The target is a STAS domain-containing protein from Methanomicrobiales.

Target sequence: MEITTTEIENIQIIKISGRIDSSTAPDAEETLRGYAQSEEGPVIIDGSELKYISSGGLRVLLTIEKEIAKEGRHIILCSLRPDVEKIFRLTGFSSIFSIHPSIDAAVAHLRG

Starting nanobody, numbered sequentially along the chain: EVQLLESGGGEVQPGGSLRLSCAASGFTFSENIMSWYRQAPGKQREWVSTIYPAGLPLYAESVKGRFTISRDNAKNTLYLQMSSLRAEDTAVYYCATAPLGGVISLRGGNGYWGQGTLVTVKP

Predicted starting complex, target first:
């Protein structure tokens, strides 16, 4: 599991690759918290290389959402693979996190 | 034409209760995040609670267990039930909204704010 950042149109995009399961969820939480704390604005997560997320991984995302909601900020997900996106839909997390088909769509949602 | 109008503020003794309301118009209420913020004299505005379109509530630790956020999508109204009020809860309370995944902030975003309602908890 790897978490990196990129910049597109002066917006920071956090990319998560591999699997978020019970063994990787604690490291994912600390890393995502660090990136969320270093930025203003929404947390944009590019899930194009995210292959799997467990219930523990979903709780990590909710924990970060709770922390940034204090500042009026929220998580946006984009480019999720169909099988991963189904996990968000089946668990009801698609009513908490805004999910978009691409980075461009996510950016457009923020601007307007 | 987004409009948010808070009401229900007033004076209350410590340990008392108040219910705040926020009447909303000009957007699809059922699809937006709704939040309460507050600003005490001389302090920065702080988050109190958020409720998501499907009804999931989030609370600041300072109010958890004492405040309850709710929404009535049929009436386009957001509520905050406050109980066990303390002097430190004295503040102007603001209703705020943004699209799901949007930004509710003072520095620009796609969120909107009401004008606030004053809550005073007497010492």
């Amino acid at each position: 599991m790897e978490i990196t950042t990129t910049e597109i149109e002066n917006i920071q995009i956090i990319k998560i690759s591999g699997r978020i399961d019970s063994s990787t969820a604690p490291d994912a939480e600390e890393t995502l918290r660090g990136y969320a704390q270093s930025e203003e604005g929404p947390v944009i997560i590019d899930g194009s290389e995210l292959k799997y997320i467990s219930s523990g991984g979903l709780r990590v995302l909710l924990t970060i959402e709770k922390e940034i909601a204090k500042e009026g900020r929220h998580i946006i997900l984009c480019s999720l693979r169909p099988d991963v996106e189904k996990i968000f839909r089946l668990t009801g997390f698609s009513s908490i996190f805004s999910i978009h088909p691409s980075i461009d769509a996510a950016v457009a949602h923020l601007r307007g | 034409e987004v409009q948010l109008l808070e009401s229900g503020g007033g004076e209350v003794q410590p340990g008392g209760s108040l219910r705040l309301s926020c009447a909303a118009s000009g957007f699809t209420f059922s699809e937006n995040i709704m939040s309460w913020y507050r600003q005490a004299p001389g302090k920065q505005r702080e988050w109190v609670s958020t409720i998501y379109p499907a009804g999931l509530p989030l609370y600041a630790e300072s109010v958890k267990g004492r405040f309850t956020i709710s929404r009535d999508n049929a009436k386009n109204t957001l509520y905050l039930q406050m109980s066990s009020l303390r002097a430190e809860d004295t503040a102007v309370y603001y209703c705020a909204t943004a699209p799901l995944g949007g930004v509710i902030s003072l520095r620009g975003g796609n969120g909107y704010w009401g004008q606030g309602t004053l809550v005073t908890v007497k010492p």

All structures and binding effects described here are computed predictions, not measurements.

## Variant 1: L100V

The starting nanobody is the first template for comparison. Its Leu100, in CDR3, lies against target Ser95, Ile96, Phe97 and Ser98, with backbone hydrogen bonds to Ser98 and His109. In which direction, if any, does L100V move binding?

Result: Downward. Predicted binding deteriorates, and no reliable pose emerges. Valine is shorter and branches nearer the backbone, so it may not reach the surface leucine covers.

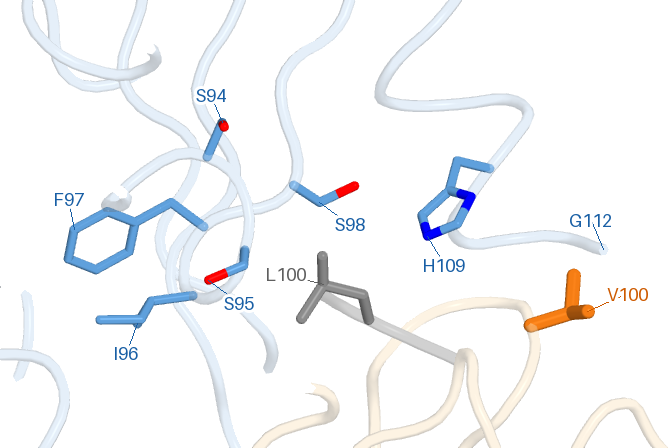
L100V overlaid on the template's pose near target Ser95 to Ser98, with the old side chain gray, the new one orange and target residues blue. Here and below, any dashes link polar atoms that lie close in one sampled model; the description keeps to bonds found in a majority of the models.

## Variant 2: Y52F

Binder Tyr52, in CDR2, hydrogen-bonds to target Glu65 and rests against both Glu65 and Ile96. After Y52F, how well does the nanobody bind?

Result: Far less well, by prediction, and its placement becomes uncertain. Phenylalanine lacks only the hydroxyl, which suggests that the hydrogen bond to Glu65 is an important anchor.

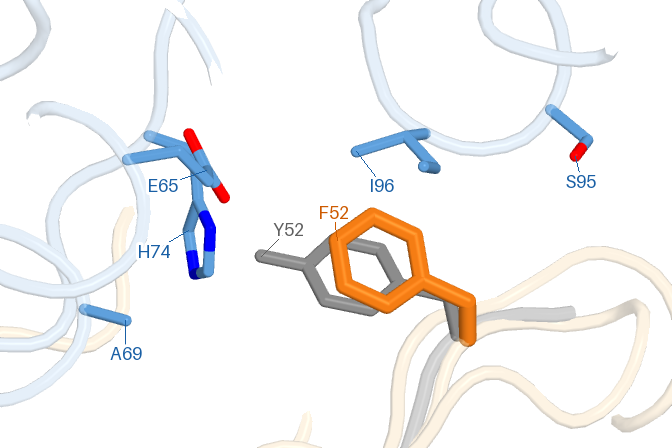
Y52F overlaid on the template's pose near target Glu65 and Ile96.

## Variant 3: I33N

Binder Ile33, in CDR1, sits against target His74. Is binding preserved, improved or reduced following I33N?

Result: Predicted binding is greatly reduced, with no dependable pose. A polar amide is probably a poor substitute for a hydrocarbon surface against the histidine ring.

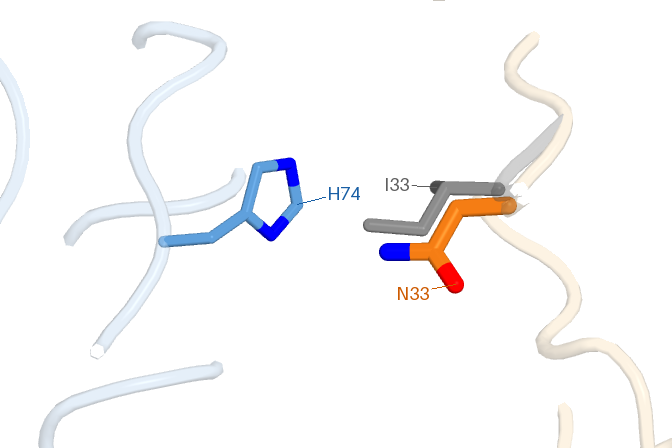
I33N overlaid on the template's pose beside target His74.

## Variant 4: I104L

Binder Ile104, in CDR3, shares a backbone-to-backbone hydrogen bond with target Gly72. Which way, if at all, does I104L shift binding?

Result: Upward. Predicted binding improves, and I104L enters the template. Leu104 keeps the hydrogen bond and also settles against Gly72. Moving the branch point away from the backbone may let the side chain fit this target loop more closely.

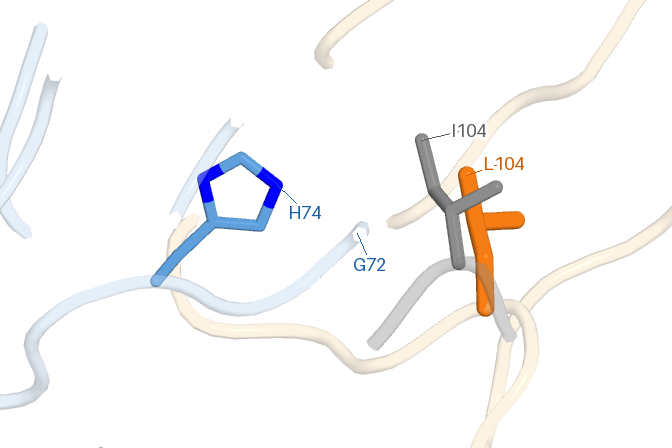
I104L beside target Gly72 and His74.

## Variant 5: G101Y

Binder Gly101, in CDR3, grazes target Pro42, His74, Ile75, Ile76, Ser98 and Leu110. How well does the nanobody bind after G101Y?

Result: It is predicted to bind much less well, and cannot be placed reliably. With so many target residues close to the glycine, there is probably little room for a ring.

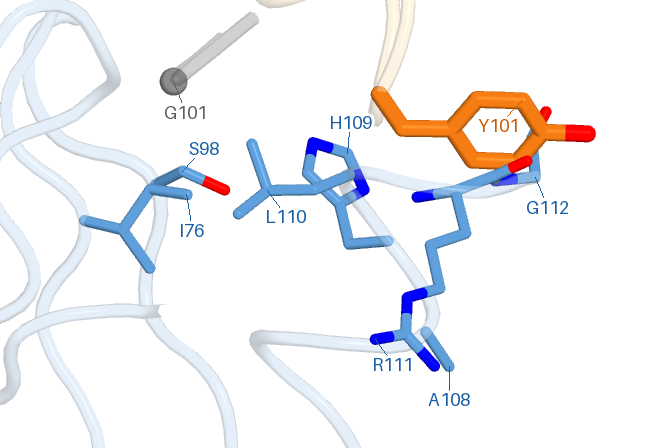
G101Y overlaid on the template's pose near target Ile76, Ser98 and Leu110.

## Variant 6: G101N+G102A

Next to the closely surrounded Gly101, binder Gly102 brushes target Gly72, Arg73 and His74. Does G101N+G102A preserve, improve or reduce binding?

Result: Computed binding is sharply reduced, leaving no clear pose. Even modest side chains may crowd this stretch or restrict a backbone shape that glycine allows, though the two swaps cannot be judged separately.

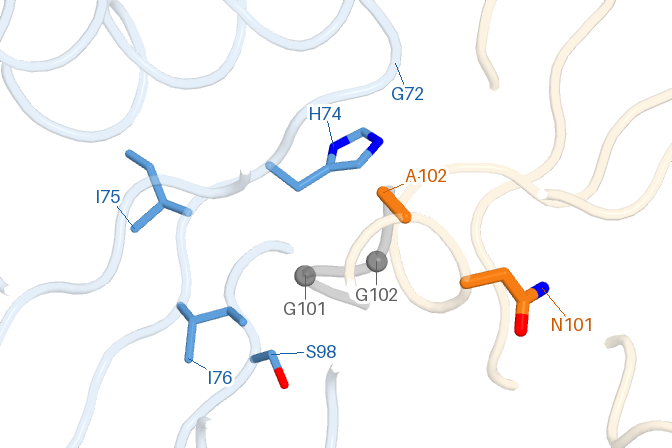
G101N+G102A overlaid on the template's pose near target Gly72, His74 and Ile76.

## Variant 7: Y52Q+V103L

Binder Tyr52 engages target Glu65 and Ile96, while Val103 in CDR3 leans on target Pro42. For Y52Q+V103L, what is the direction of any change in binding?

Result: Steeply downward in the prediction, with no trustworthy pose. Given the sensitivity seen with Y52F, losing the tyrosine could be explanation enough. The effect of V103L itself is unknown.

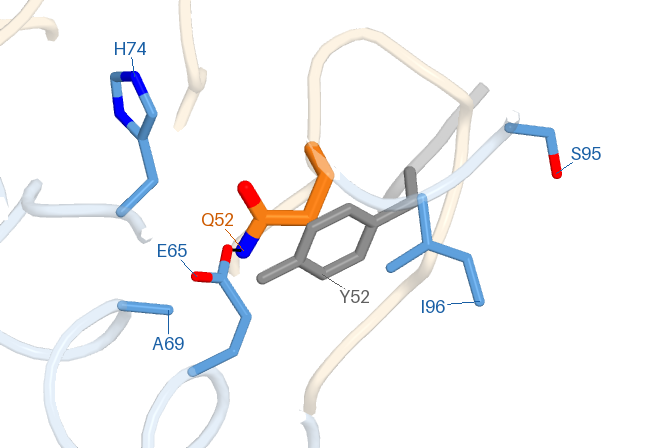
Y52Q near target Glu65 and Ile96.

## Variant 8: L58D+V103K

Binder Leu58, in CDR2, lies against target Lys66, and binder Val103 against target Pro42. After L58D+V103K, how well does the nanobody bind?

Result: Predicted binding is far weaker, and the pose is unresolved. Both swaps put a charge where a nonpolar side chain made contact. Aspartate could in principle pair with Lys66, but that may not repay the cost of shedding water.

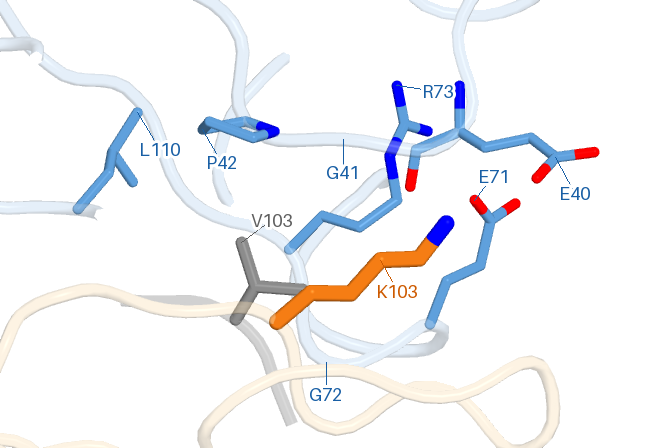
V103K overlaid on the template's pose near target Glu40, Gly41 and Pro42.

## Variant 9: A54N+G101L

Binder Ala54, in CDR2, only just reaches target Ser95, and binder Gly101 skims the surface around target Ile76. Is binding preserved, improved or reduced by A54N+G101L?

Result: Modelled binding is heavily reduced, and no convincing pose appears. Crowding by Leu101 would fit the earlier glycine swaps, but Asn54 may also contribute.

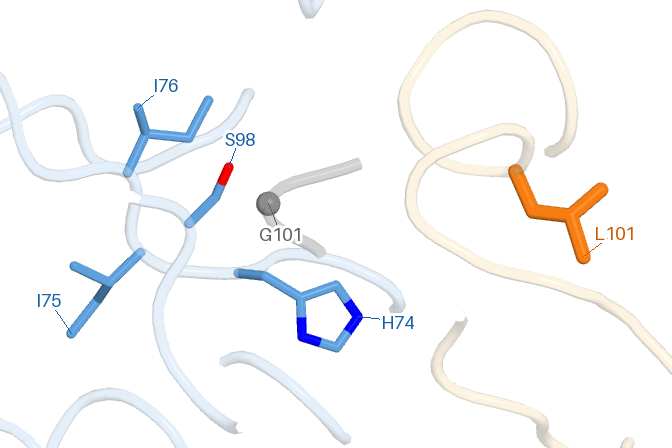
G101L overlaid on the template's pose near target His74, Ile75, Ile76 and Ser98.

## Variant 10: A54L+L56F

In the template's CDR2, Ala54 makes faint contact with target Ser95, as does Leu56 with target Leu62 and Ile96. In which direction, if any, does A54L+L56F move binding?

Result: Upward. Predicted binding improves, and both swaps join I104L in the template. Leu54 now rests against Ser95, and Phe56 against Leu62 and Ile96. The larger nonpolar side chains appear to close gaps over the target's helices, although neither can be credited alone.

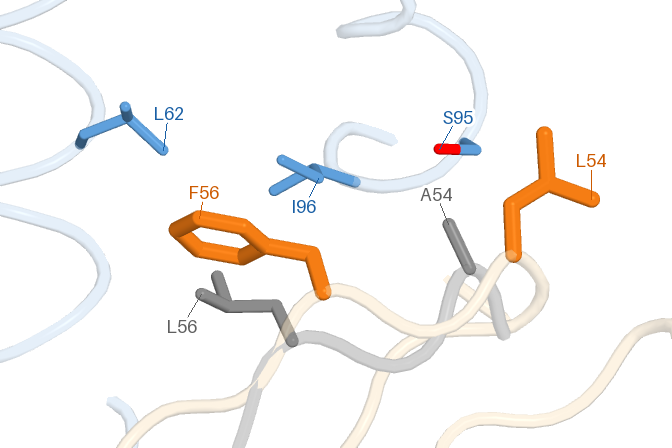
A54L+L56F beside target Leu62, Ser95 and Ile96.

## Variant 11: Y52H+Y59F

Binder Tyr52 hydrogen-bonds to target Glu65, whereas Tyr59, also in CDR2, has no consistent target contact. How well does the nanobody bind after Y52H+Y59F?

Result: It is expected to bind far less well, and its position is uncertain. Y52H is the likelier cause, since histidine's shorter ring may not carry a hydrogen-bond donor as far as Glu65.

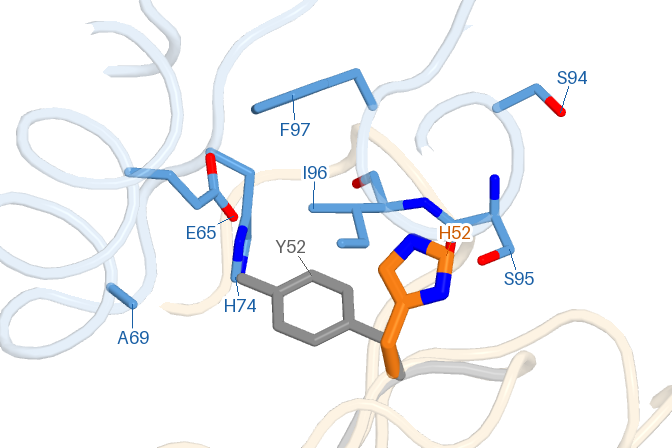
Y52H overlaid on the template's pose near target Glu65 and Ile96.

## Variant 12: L58Y+V103K

Binder Leu58 contacts target Lys66, and binder Val103 now covers target Gly41 and Pro42. Following L58Y+V103K, is binding preserved, improved or reduced?

Result: Predicted binding is greatly reduced, without a reliable pose. Both variants containing V103K fare badly, hinting that lysine is unwelcome beside Pro42. Both also replace Leu58, however, so the cause remains open.

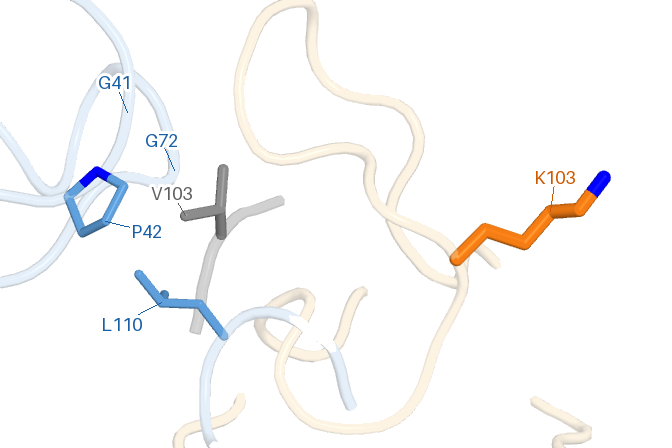
V103K overlaid on the template's pose near target Gly41 and Pro42.

## Variant 13: G101W

Binder Gly101 lightly touches the target around Ile76 and Ser98, next to the patch held by binder Leu100. Which way, if at all, does G101W shift binding?

Result: Downward. Predicted binding deteriorates severely. Trp101 reaches target Leu110 and Arg111, and binder Tyr37 gains a hydrogen bond to the backbone of target Lys70. But Leu100 loses its hold on target Ser95, Ile96 and Phe97, which apparently outweighs those gains.

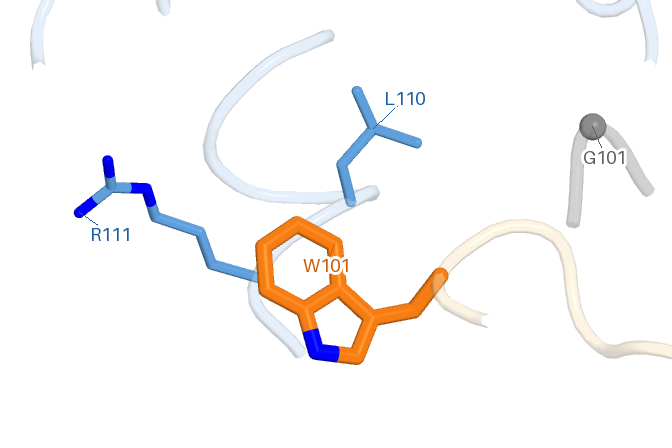
G101W near target Leu110 and Arg111, with the template overlaid on the new pose.

## Variant 14: L106P+N110D

In CDR3, Leu106 has no lasting target contact, while Asn110 hydrogen-bonds to the backbone of target His109 and Leu110. After L106P+N110D, how well does the nanobody bind?

Result: Much less well, by prediction. Asp110 loses those bonds, and Pro106 merely grazes target Glu71. Aspartate lacks asparagine's side-chain donor and proline constrains the loop, so either swap could be responsible.

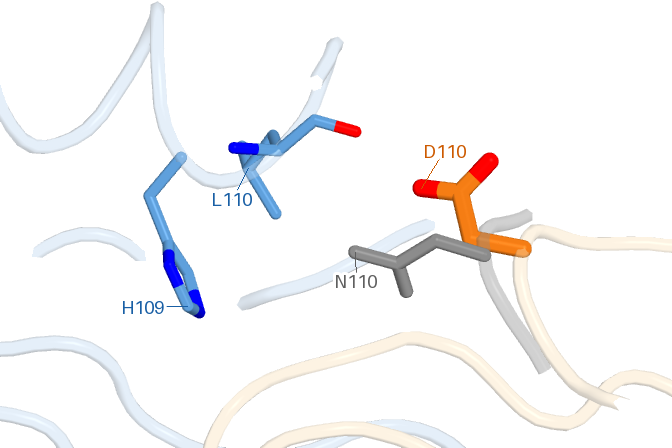
N110D near target His109 and Leu110.

## Variant 15: P53Q

Binder Pro53, in CDR2, makes only glancing contact with target Ser95. Does P53Q preserve, improve or reduce binding?

Result: Predicted binding is reduced. Gln53 finds no steady partner, and the pose shifts: binder Phe56 leaves target Leu62, and binder Leu100 leaves target Ser95 and Ile96. Proline's rigid ring probably matters by shaping CDR2.

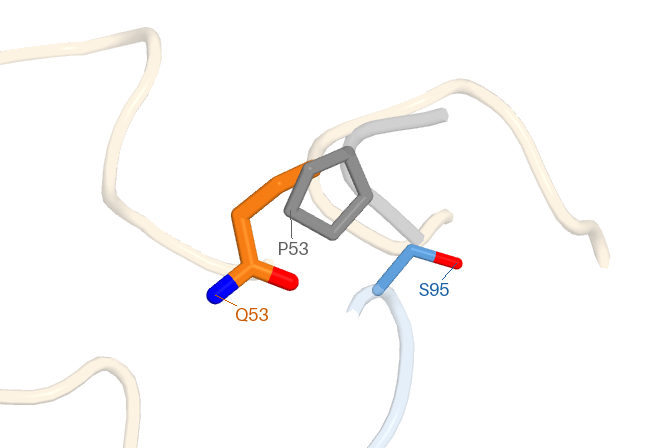
P53Q near target Ser95.

## Variant 16: G101Y

Binder Gly101 still skims target residues including His74 and Ser98, in a template that now includes A54L+L56F. What is the direction of any change in binding with G101Y here?

Result: Far downward in the prediction. Tyr101 lies against His74 and Ser98 and hydrogen-bonds to the backbone of target Ile96, but binder Leu100 comes away from target Ser95, Ile96 and Phe97. As with tryptophan, the ring seems to fit only at its neighbor's expense.

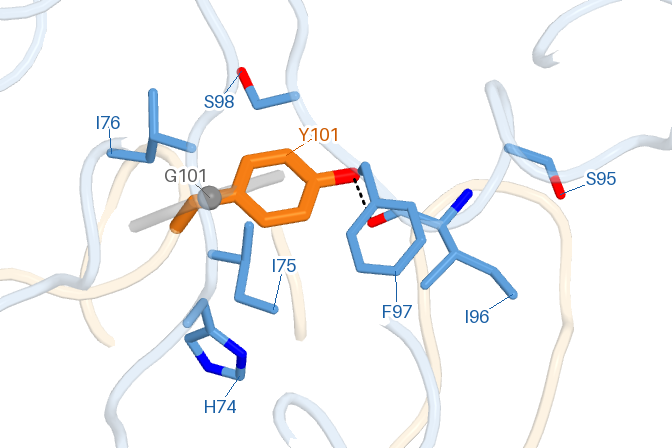
G101Y among target His74, Ile96 and Ser98.

## Variant 17: V103Y

Binder Val103 rests on Gly41 and Pro42 in a target loop. How well does the nanobody bind after V103Y?

Result: It is predicted to bind better, and V103Y enters the template. Tyr103 keeps both contacts and adds target Arg73. Aromatic rings often sit well against proline and arginine, and this one probably helps by spanning two target loops.

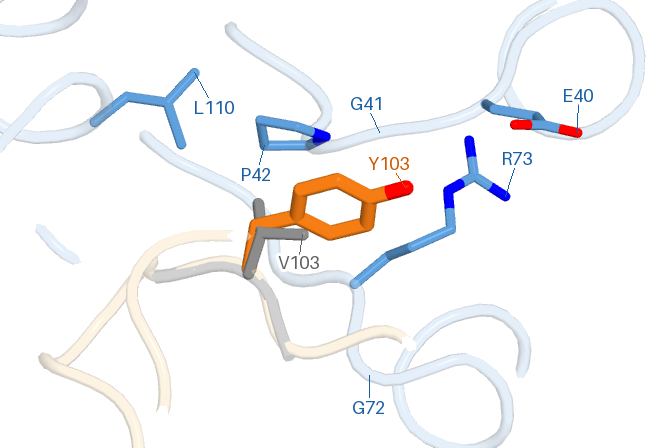
V103Y beside target Gly41, Pro42 and Arg73.

## Variant 18: L58I

Binder Leu58 sits against Lys66 in a target helix. Is binding preserved, improved or reduced following L58I?

Result: Predicted binding is roughly preserved, and the template keeps leucine. Ile58 maintains the contact with Lys66, which binder Phe56 now also reaches. Either isomer seems to supply enough nonpolar surface.

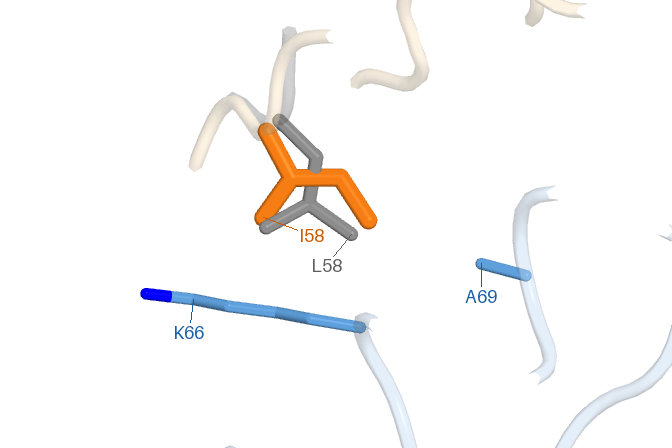
L58I near target Lys66 and Ala69.

## Variant 19: P53Q+R107H

Binder Pro53 brushes target Ser95, and Arg107 in CDR3 is in marginal contact with target Glu40. In which direction, if any, does P53Q+R107H move binding?

Result: Downward. Predicted binding deteriorates greatly. Gln53 still brushes Ser95, while His107 has no stable contact. As with P53Q alone, binder Phe56 loses target Leu62 and binder Leu100 loses target Ser95 and Ile96, again implicating the proline. R107H may add to the damage, but the template has also changed.

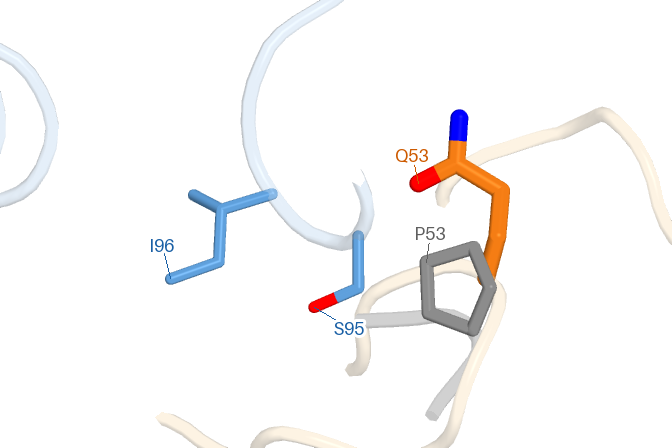
P53Q near target Ser95 and Ile96.

## What this target wants

The best design carries A54L+L56F+V103Y+I104L. It is predicted to bind far better than the start, with moderate confidence in the modelled interface.

Final sequence: EVQLLESGGGEVQPGGSLRLSCAASGFTFSENIMSWYRQAPGKQREWVSTIYPLGFPLYAESVKGRFTISRDNAKNTLYLQMSSLRAEDTAVYYCATAPLGGYLSLRGGNGYWGQGTLVTVKP

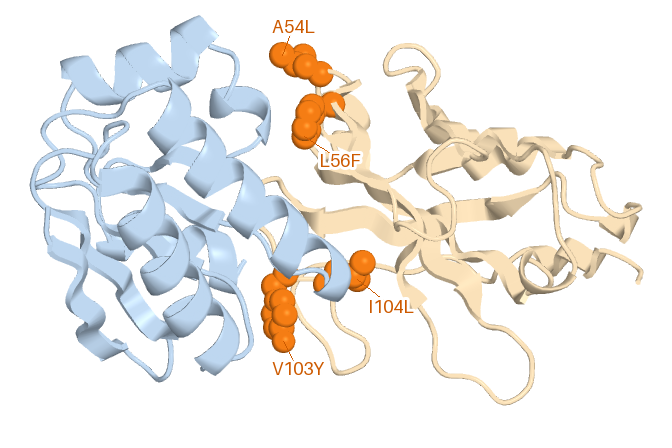
The final complex, with the target pale blue, the binder pale orange and side chains that differ from the start as orange spheres.

The predictions favor a binder anchored by Tyr52, with its hydroxyl available to target Glu65, by nonpolar Ile33 on target His74, and by Leu100 across target Ser95 to Ser98. Around these, they favor fuller nonpolar or aromatic contacts: Leu54 and Phe56 together over the target's helices, Tyr103 between target Pro42 and Arg73, and Leu104 on target Gly72. Leucine or isoleucine serves at binder position 58. Framework Trp47 lies on target Lys70 and binder Asn110 bonds to the backbone of target Leu110, though neither is tested alone.

The predictions also favor keeping binder Pro53 and Gly101 and, less certainly, Gly102. Charges at binder positions 58, 103 and 110 look unfavorable, but only paired swaps support that. The clearest things to avoid are removing the Tyr52 hydroxyl, putting asparagine at position 33, shortening Leu100, and adding bulk at position 101, where new contacts can displace those of Leu100.